User: The target is the ribonuclease VapC from Alphaproteobacteria: MILLDTDAVSNESKRVPDPNAAAWLASQVDGTLFLSVVTIDEIEYGIAKISKSGKEVAAQKLCAWRDGLVHRFSSRILPVTIEVSKRCGRLRAELGHGGYDILIAATAIEHGLVVATRNMKHFGPTGVSLVNPWT

The starting nanobody, numbered sequentially, is: QVQLQESGGGLVQAGGSLRLSCTYSGQSSENSPMGWFRQAPGKERETVATIMKKGGPTQYADAVKGRFTISRDNAKDTVYLEMNSLKPEDTAVYYCASTSSGRTGANSVNWGQGTQVTVSS

Reply: All structures and outcomes here are model predictions, not laboratory measurements.

User: What does N31R do in the binder's CDR1?

Reply: N31 makes a backbone hydrogen bond with target H111. The mutant ranks about the same, so the starting design remains the reference. R31 trades that bond for a salt bridge with target E110, apparently an even exchange.

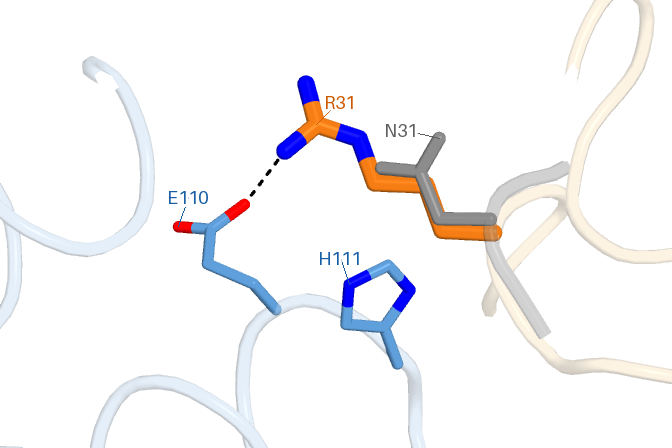
N31R near target E110 and H111, with the old side chain gray, the new one orange and target residues blue. Each close-up shows one of several predicted models, with close polar atoms joined by dashes; a bond that most other predictions lack is treated as absent in the text.

User: And T50E, in CDR2?

Reply: T50 rests against target G31. Predicted affinity falls, and the swap is dropped. E50 keeps that contact and forms a salt bridge with target R76, but binder Q59 shifts its hydrogen bond from R76 to S75. The bridge may not repay the cost of partly burying a charge.

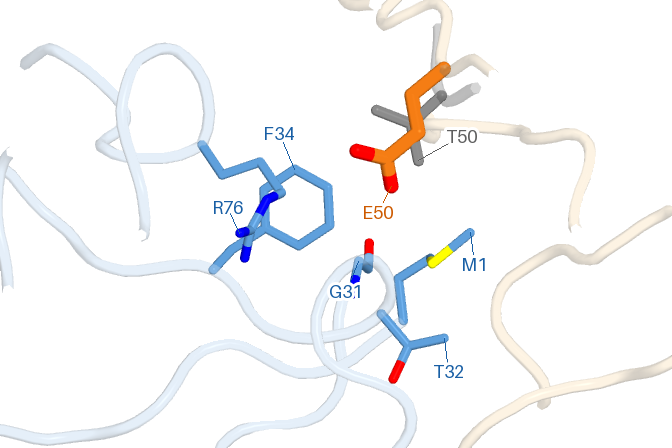
T50E with target G31, F34 and R76.

User: What about T99P, in CDR3?

Reply: T99 lies against target M1, G112 and L113, hydrogen-bonding to the backbones of M1 and G112. The mutant is superior by the score and becomes the reference. P99 keeps only the M1 packing, while binder G102 gains a backbone hydrogen bond to target S129. Proline may hold the loop in a useful shape.

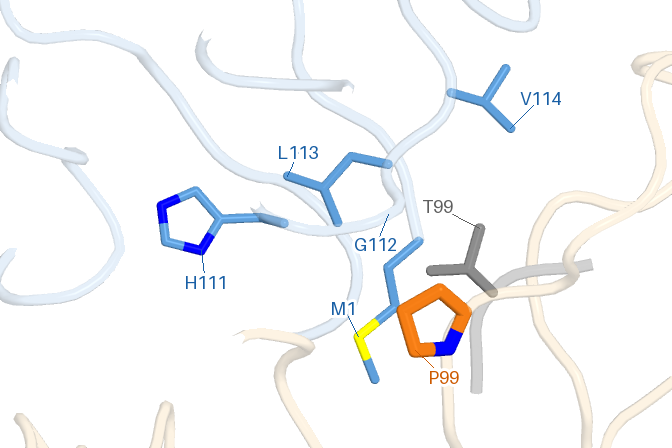
T99P with target M1, G112 and L113.

User: Suppose M52I and P57D in CDR2 join R103H and S108W in CDR3?

Reply: M52 packs against target F34, L78 and H111, P57 grazes S75, and R103 bonds to the G127 backbone. S108 pairs backbones with target M1 and touches I2 and V114. This mutant ranks far worse and is discarded. No reliable pose emerges, so the cause is unclear.

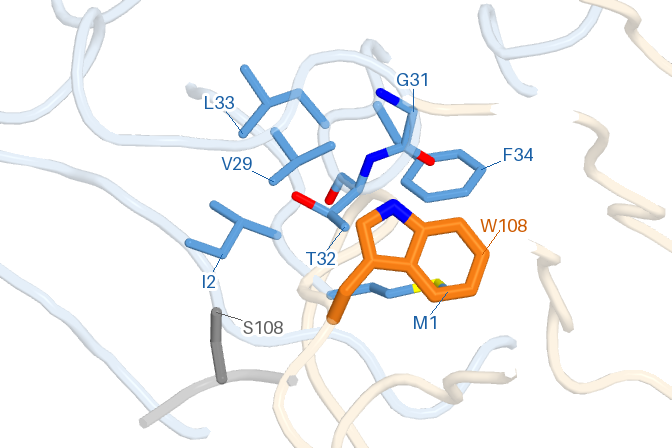
S108W near target M1, I2 and T32, with the mutant laid onto the earlier pose.

User: How does P33A fare in CDR1?

Reply: P33 sits against target M1, F34 and L113. The ranking hardly moves, and the reference stays. In a shifted pose, A33 touches M1 and pairs backbones with target G112, using an amide hydrogen that proline lacks. Binder N31 and S32 lose their bonds to target H111, perhaps cancelling the gain.

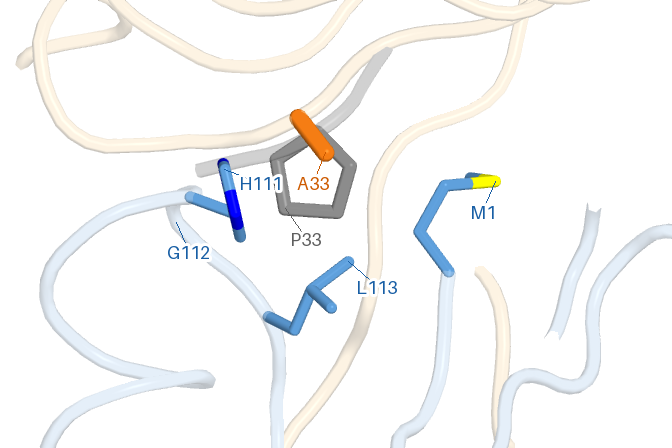
P33A with target M1, G112 and L113, the old binder laid onto the new pose.

User: And V109L, in CDR3?

Reply: V109 packs against target M1 and T32. The mutant is inferior by the score, so valine stays. Leucine only skims those residues, the pose shifts, and CDR1 loses its hydrogen bonds to target H111. The longer side chain probably fits this spot poorly.

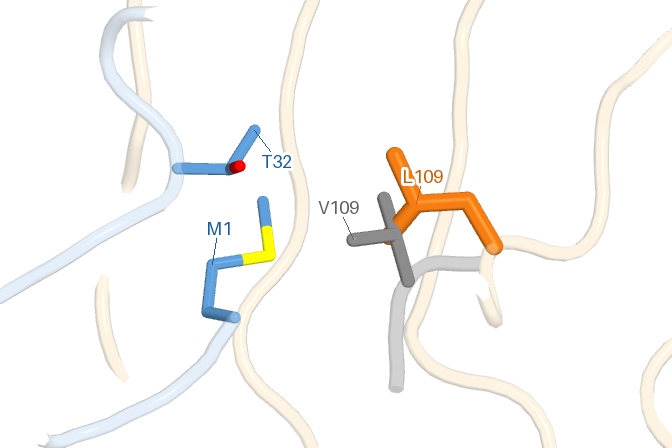
V109L with target M1 and T32.

User: What happens with S98E, in the same loop?

Reply: S98 just brushes target M1. Predicted affinity is essentially unchanged, and the swap is not kept. E98 is equally peripheral, which may explain the tolerance, though binder M52 loses contact with target H111.

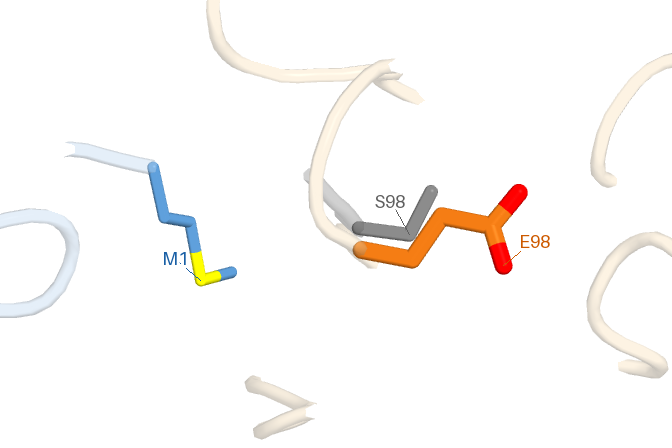
S98E beside target M1.

User: What about S32Y, M52F, K53R and N107I, across all three CDRs?

Reply: S32 hydrogen-bonds to the target's H111 backbone, and M52 touches F34, L78 and H111. K53 and N107 have no steady partner. Predicted affinity rises, making this the reference.

The pose shifts. F52 packs against target F34, H111 and L113, I107 meets V114 and S129, and Y32 grazes G112. R53 forms a salt bridge with target E110 and hydrogen-bonds to the E110 and H111 backbones, despite nearby positive R87. Added nonpolar packing and charge pairing plausibly help, but this mutant cannot apportion the credit.

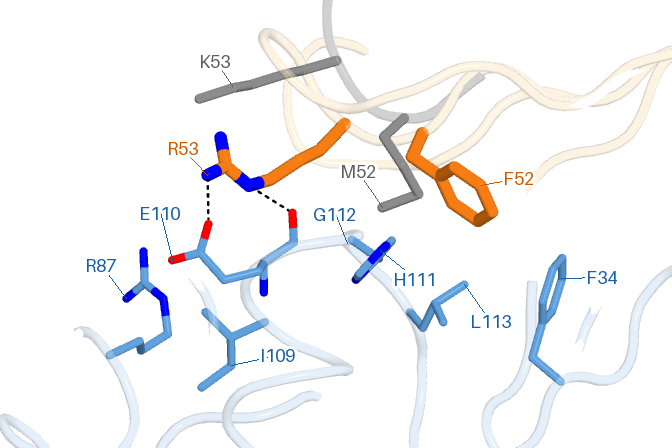
M52F and K53R with target F34, R87, E110, H111 and L113, the old binder laid onto the new pose.

User: And A106T, in CDR3?

Reply: A106 has no consistent target contact. The score draws no real distinction, so the reference holds. T106 just reaches target V131, probably too lightly to matter.

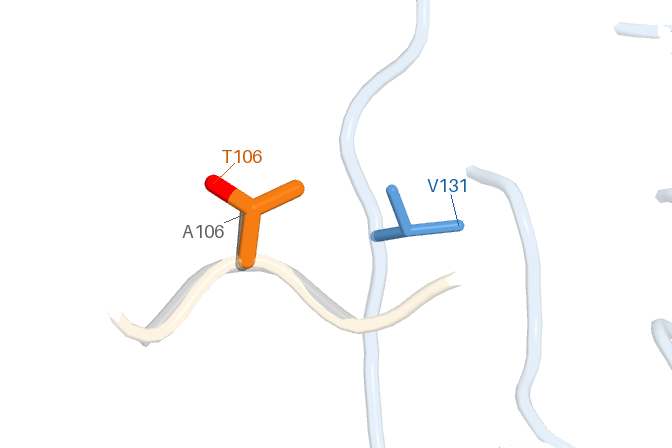
A106T beside target V131.

User: How about Y32F, P33L, P57M and I107S together?

Reply: Y32 grazes target G112, P33 packs against M1, G112 and L113, P57 against H111, and I107 against V114 and S129. Predicted affinity falls sharply, and none is kept.

L33 pairs backbones with target G112 and reaches F34, but F32 and M57 touch the target only lightly, and S107 has no steady partner. Binder R53 loses its bonds to target E110, and F52 leaves L113. Those losses may explain the drop, though no swap is isolated.

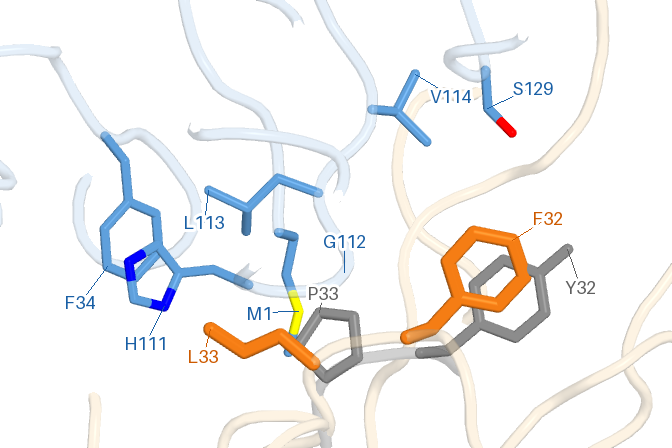
P33L and Y32F with target M1, F34, G112 and L113.

User: What of N31G, Y32D and G35L in CDR1, plus S98E?

Reply: N31 and Y32 skim target G112, while G35 and S98 skim M1. The mutant is far inferior by the score and is set aside. Its pose is too uncertain to interpret. S98E alone was neutral on an earlier reference, which tentatively points to the CDR1 swaps.

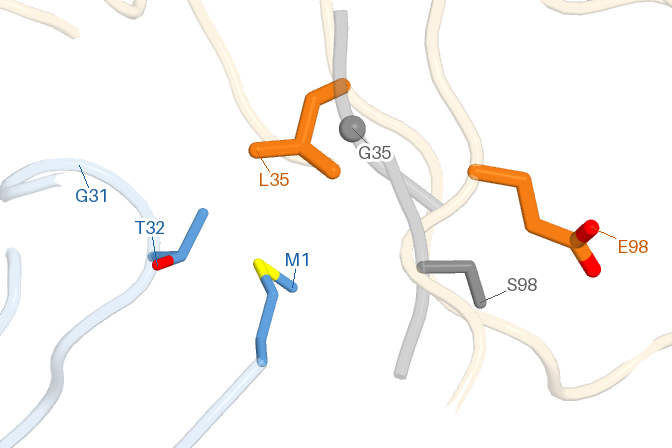
G35L and S98E near target M1, G31 and T32.

User: And R53Y, in CDR2?

Reply: R53 lies along target E110, H111 and G112, near R87, making its salt bridge and backbone bonds. The mutant ranks worse, so arginine stays. Y53 finds no steady contact, the pose shifts, and binder F52 leaves target F34. Tyrosine cannot replace the charge pairing, suggesting that R53 helps anchor this pose.

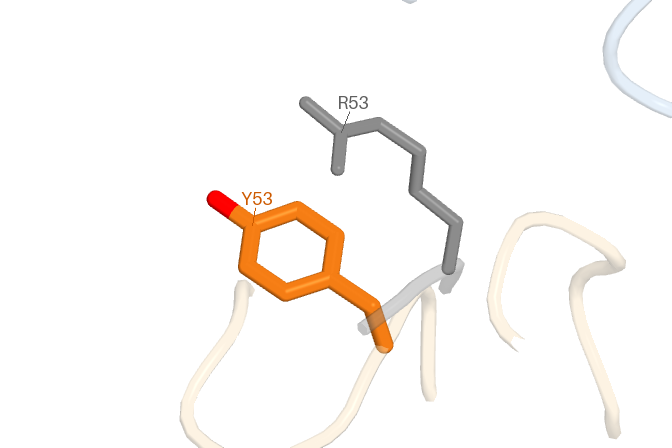
R53Y, with the old binder laid onto the new pose and no target residue close enough to draw.

User: What does P33A do on the current reference?

Reply: P33 now packs against target M1, G112 and L113. This mutant ranks better and takes over as the reference. A33 gives up that packing and pairs backbones with G112, while binder Y32 gains a hydrogen bond to target S129 and P57 leaves H111. Unlike before, CDR1 has no bonds to H111 to lose, which may let the new bond pay off.

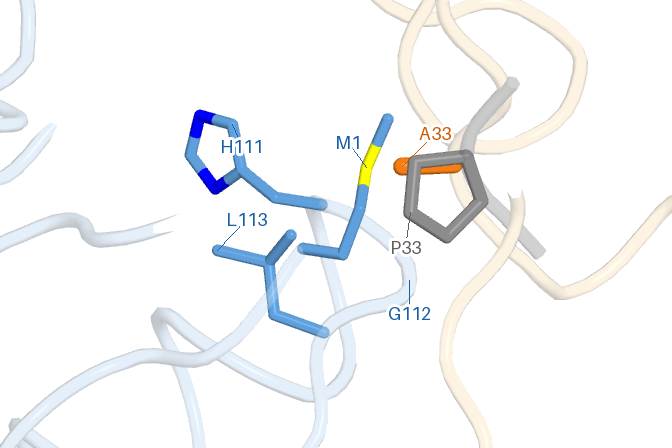
P33A with target M1, G112 and L113.

User: Suppose T50H, F52W and R53N are combined with V109P?

Reply: T50 brushes target F34, F52 packs against F34, H111 and L113, R53 grips E110 and H111, and V109 touches M1, I2 and T32. Predicted affinity drops steeply, and the reference stands.

H50 adds packing on target M1 and F34 and a bond to the G31 backbone, and W52 reaches L78. N53 bonds to the target's I109 and E110 backbones but makes no salt bridge, and P109 retains only T32. These losses may outweigh the gains, though no single swap can be blamed.

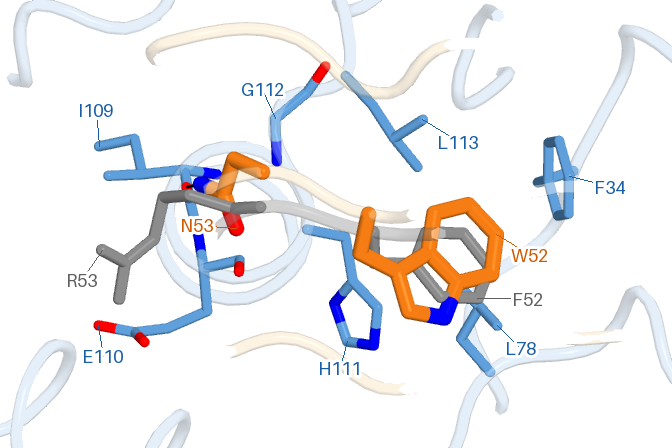
R53N and F52W with target F34, L78, I109, E110 and H111.

User: And T104S, in CDR3?

Reply: T104 makes no lasting target contact. The two rank about level, so threonine stays. S104 is similarly unengaged, probably explaining the tie, although binder S108 picks up target W24.

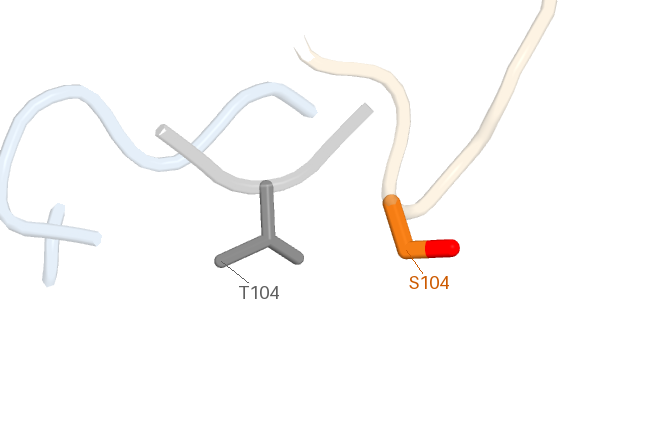
T104S, with the old binder laid onto the new pose and no target residue near enough to show.

User: What about T50W and F52T with CDR3's A97W and S100I?

Reply: F52 packs against target F34, H111 and L113, while T50, A97 and S100 graze F34, M1 and V114, respectively. The mutant ranks far worse and is not carried forward. Without a dependable pose, crowding by the tryptophans and lost phenylalanine packing are only guesses.

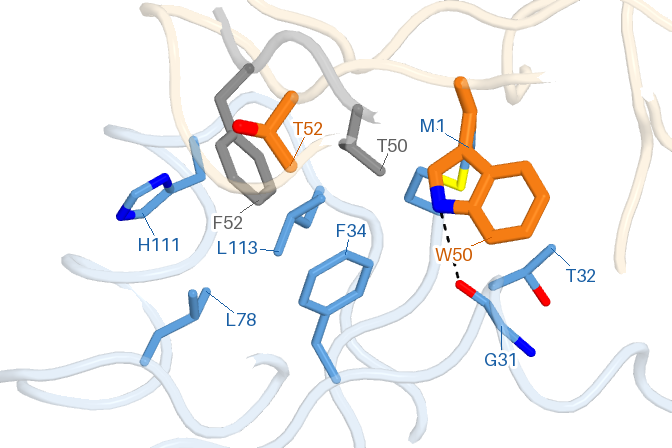
F52T and T50W near target M1, F34, H111 and L113.

User: Which design is best overall?

Reply: The reference carrying S32Y, P33A, M52F, K53R, T99P and N107I ranks far better than the start and has a confidently predicted interface.

Its sequence is: QVQLQESGGGLVQAGGSLRLSCTYSGQSSENYAMGWFRQAPGKERETVATIFRKGGPTQYADAVKGRFTISRDNAKDTVYLEMNSLKPEDTAVYYCASPSSGRTGAISVNWGQGTQVTVSS

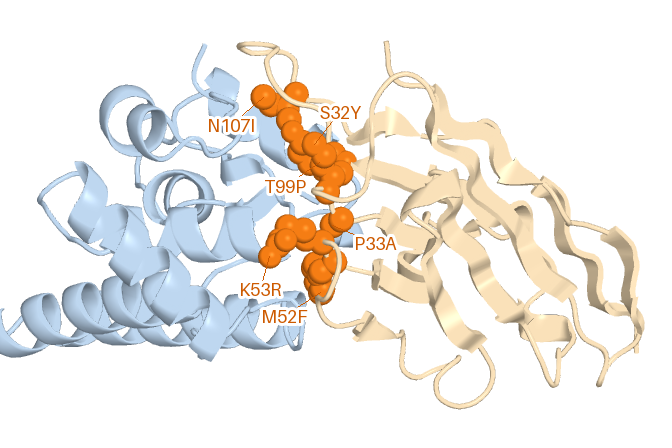
The final complex, with the target pale blue, the binder pale orange and changed side chains as orange spheres.

User: What does this target want from a binder?

Reply: The predictions favor nonpolar packing with well-placed polar bonds. Binder F52 covers target F34, H111 and L113, P99 meets M1 and V114, and compact V109 fits M1, I2 and T32. Framework F37, R45 and W111, never varied, cover the patch around target V29.

On the polar side, they favor arginine at binder 53 for target E110 and, in this pose, alanine at 33 for backbone pairing with G112. Binder Y32 bonds to target S129 and Q59 to S75, though their separate worth is unknown, as is that of I107.

They disfavor glutamate at binder 50, leucine at 109 and tyrosine at 53. Bulky residues at 33, 35, 50, 97 and 108 are suspect, but appear only in combinations. The single swaps at 31, 98, 104 and 106 make little difference.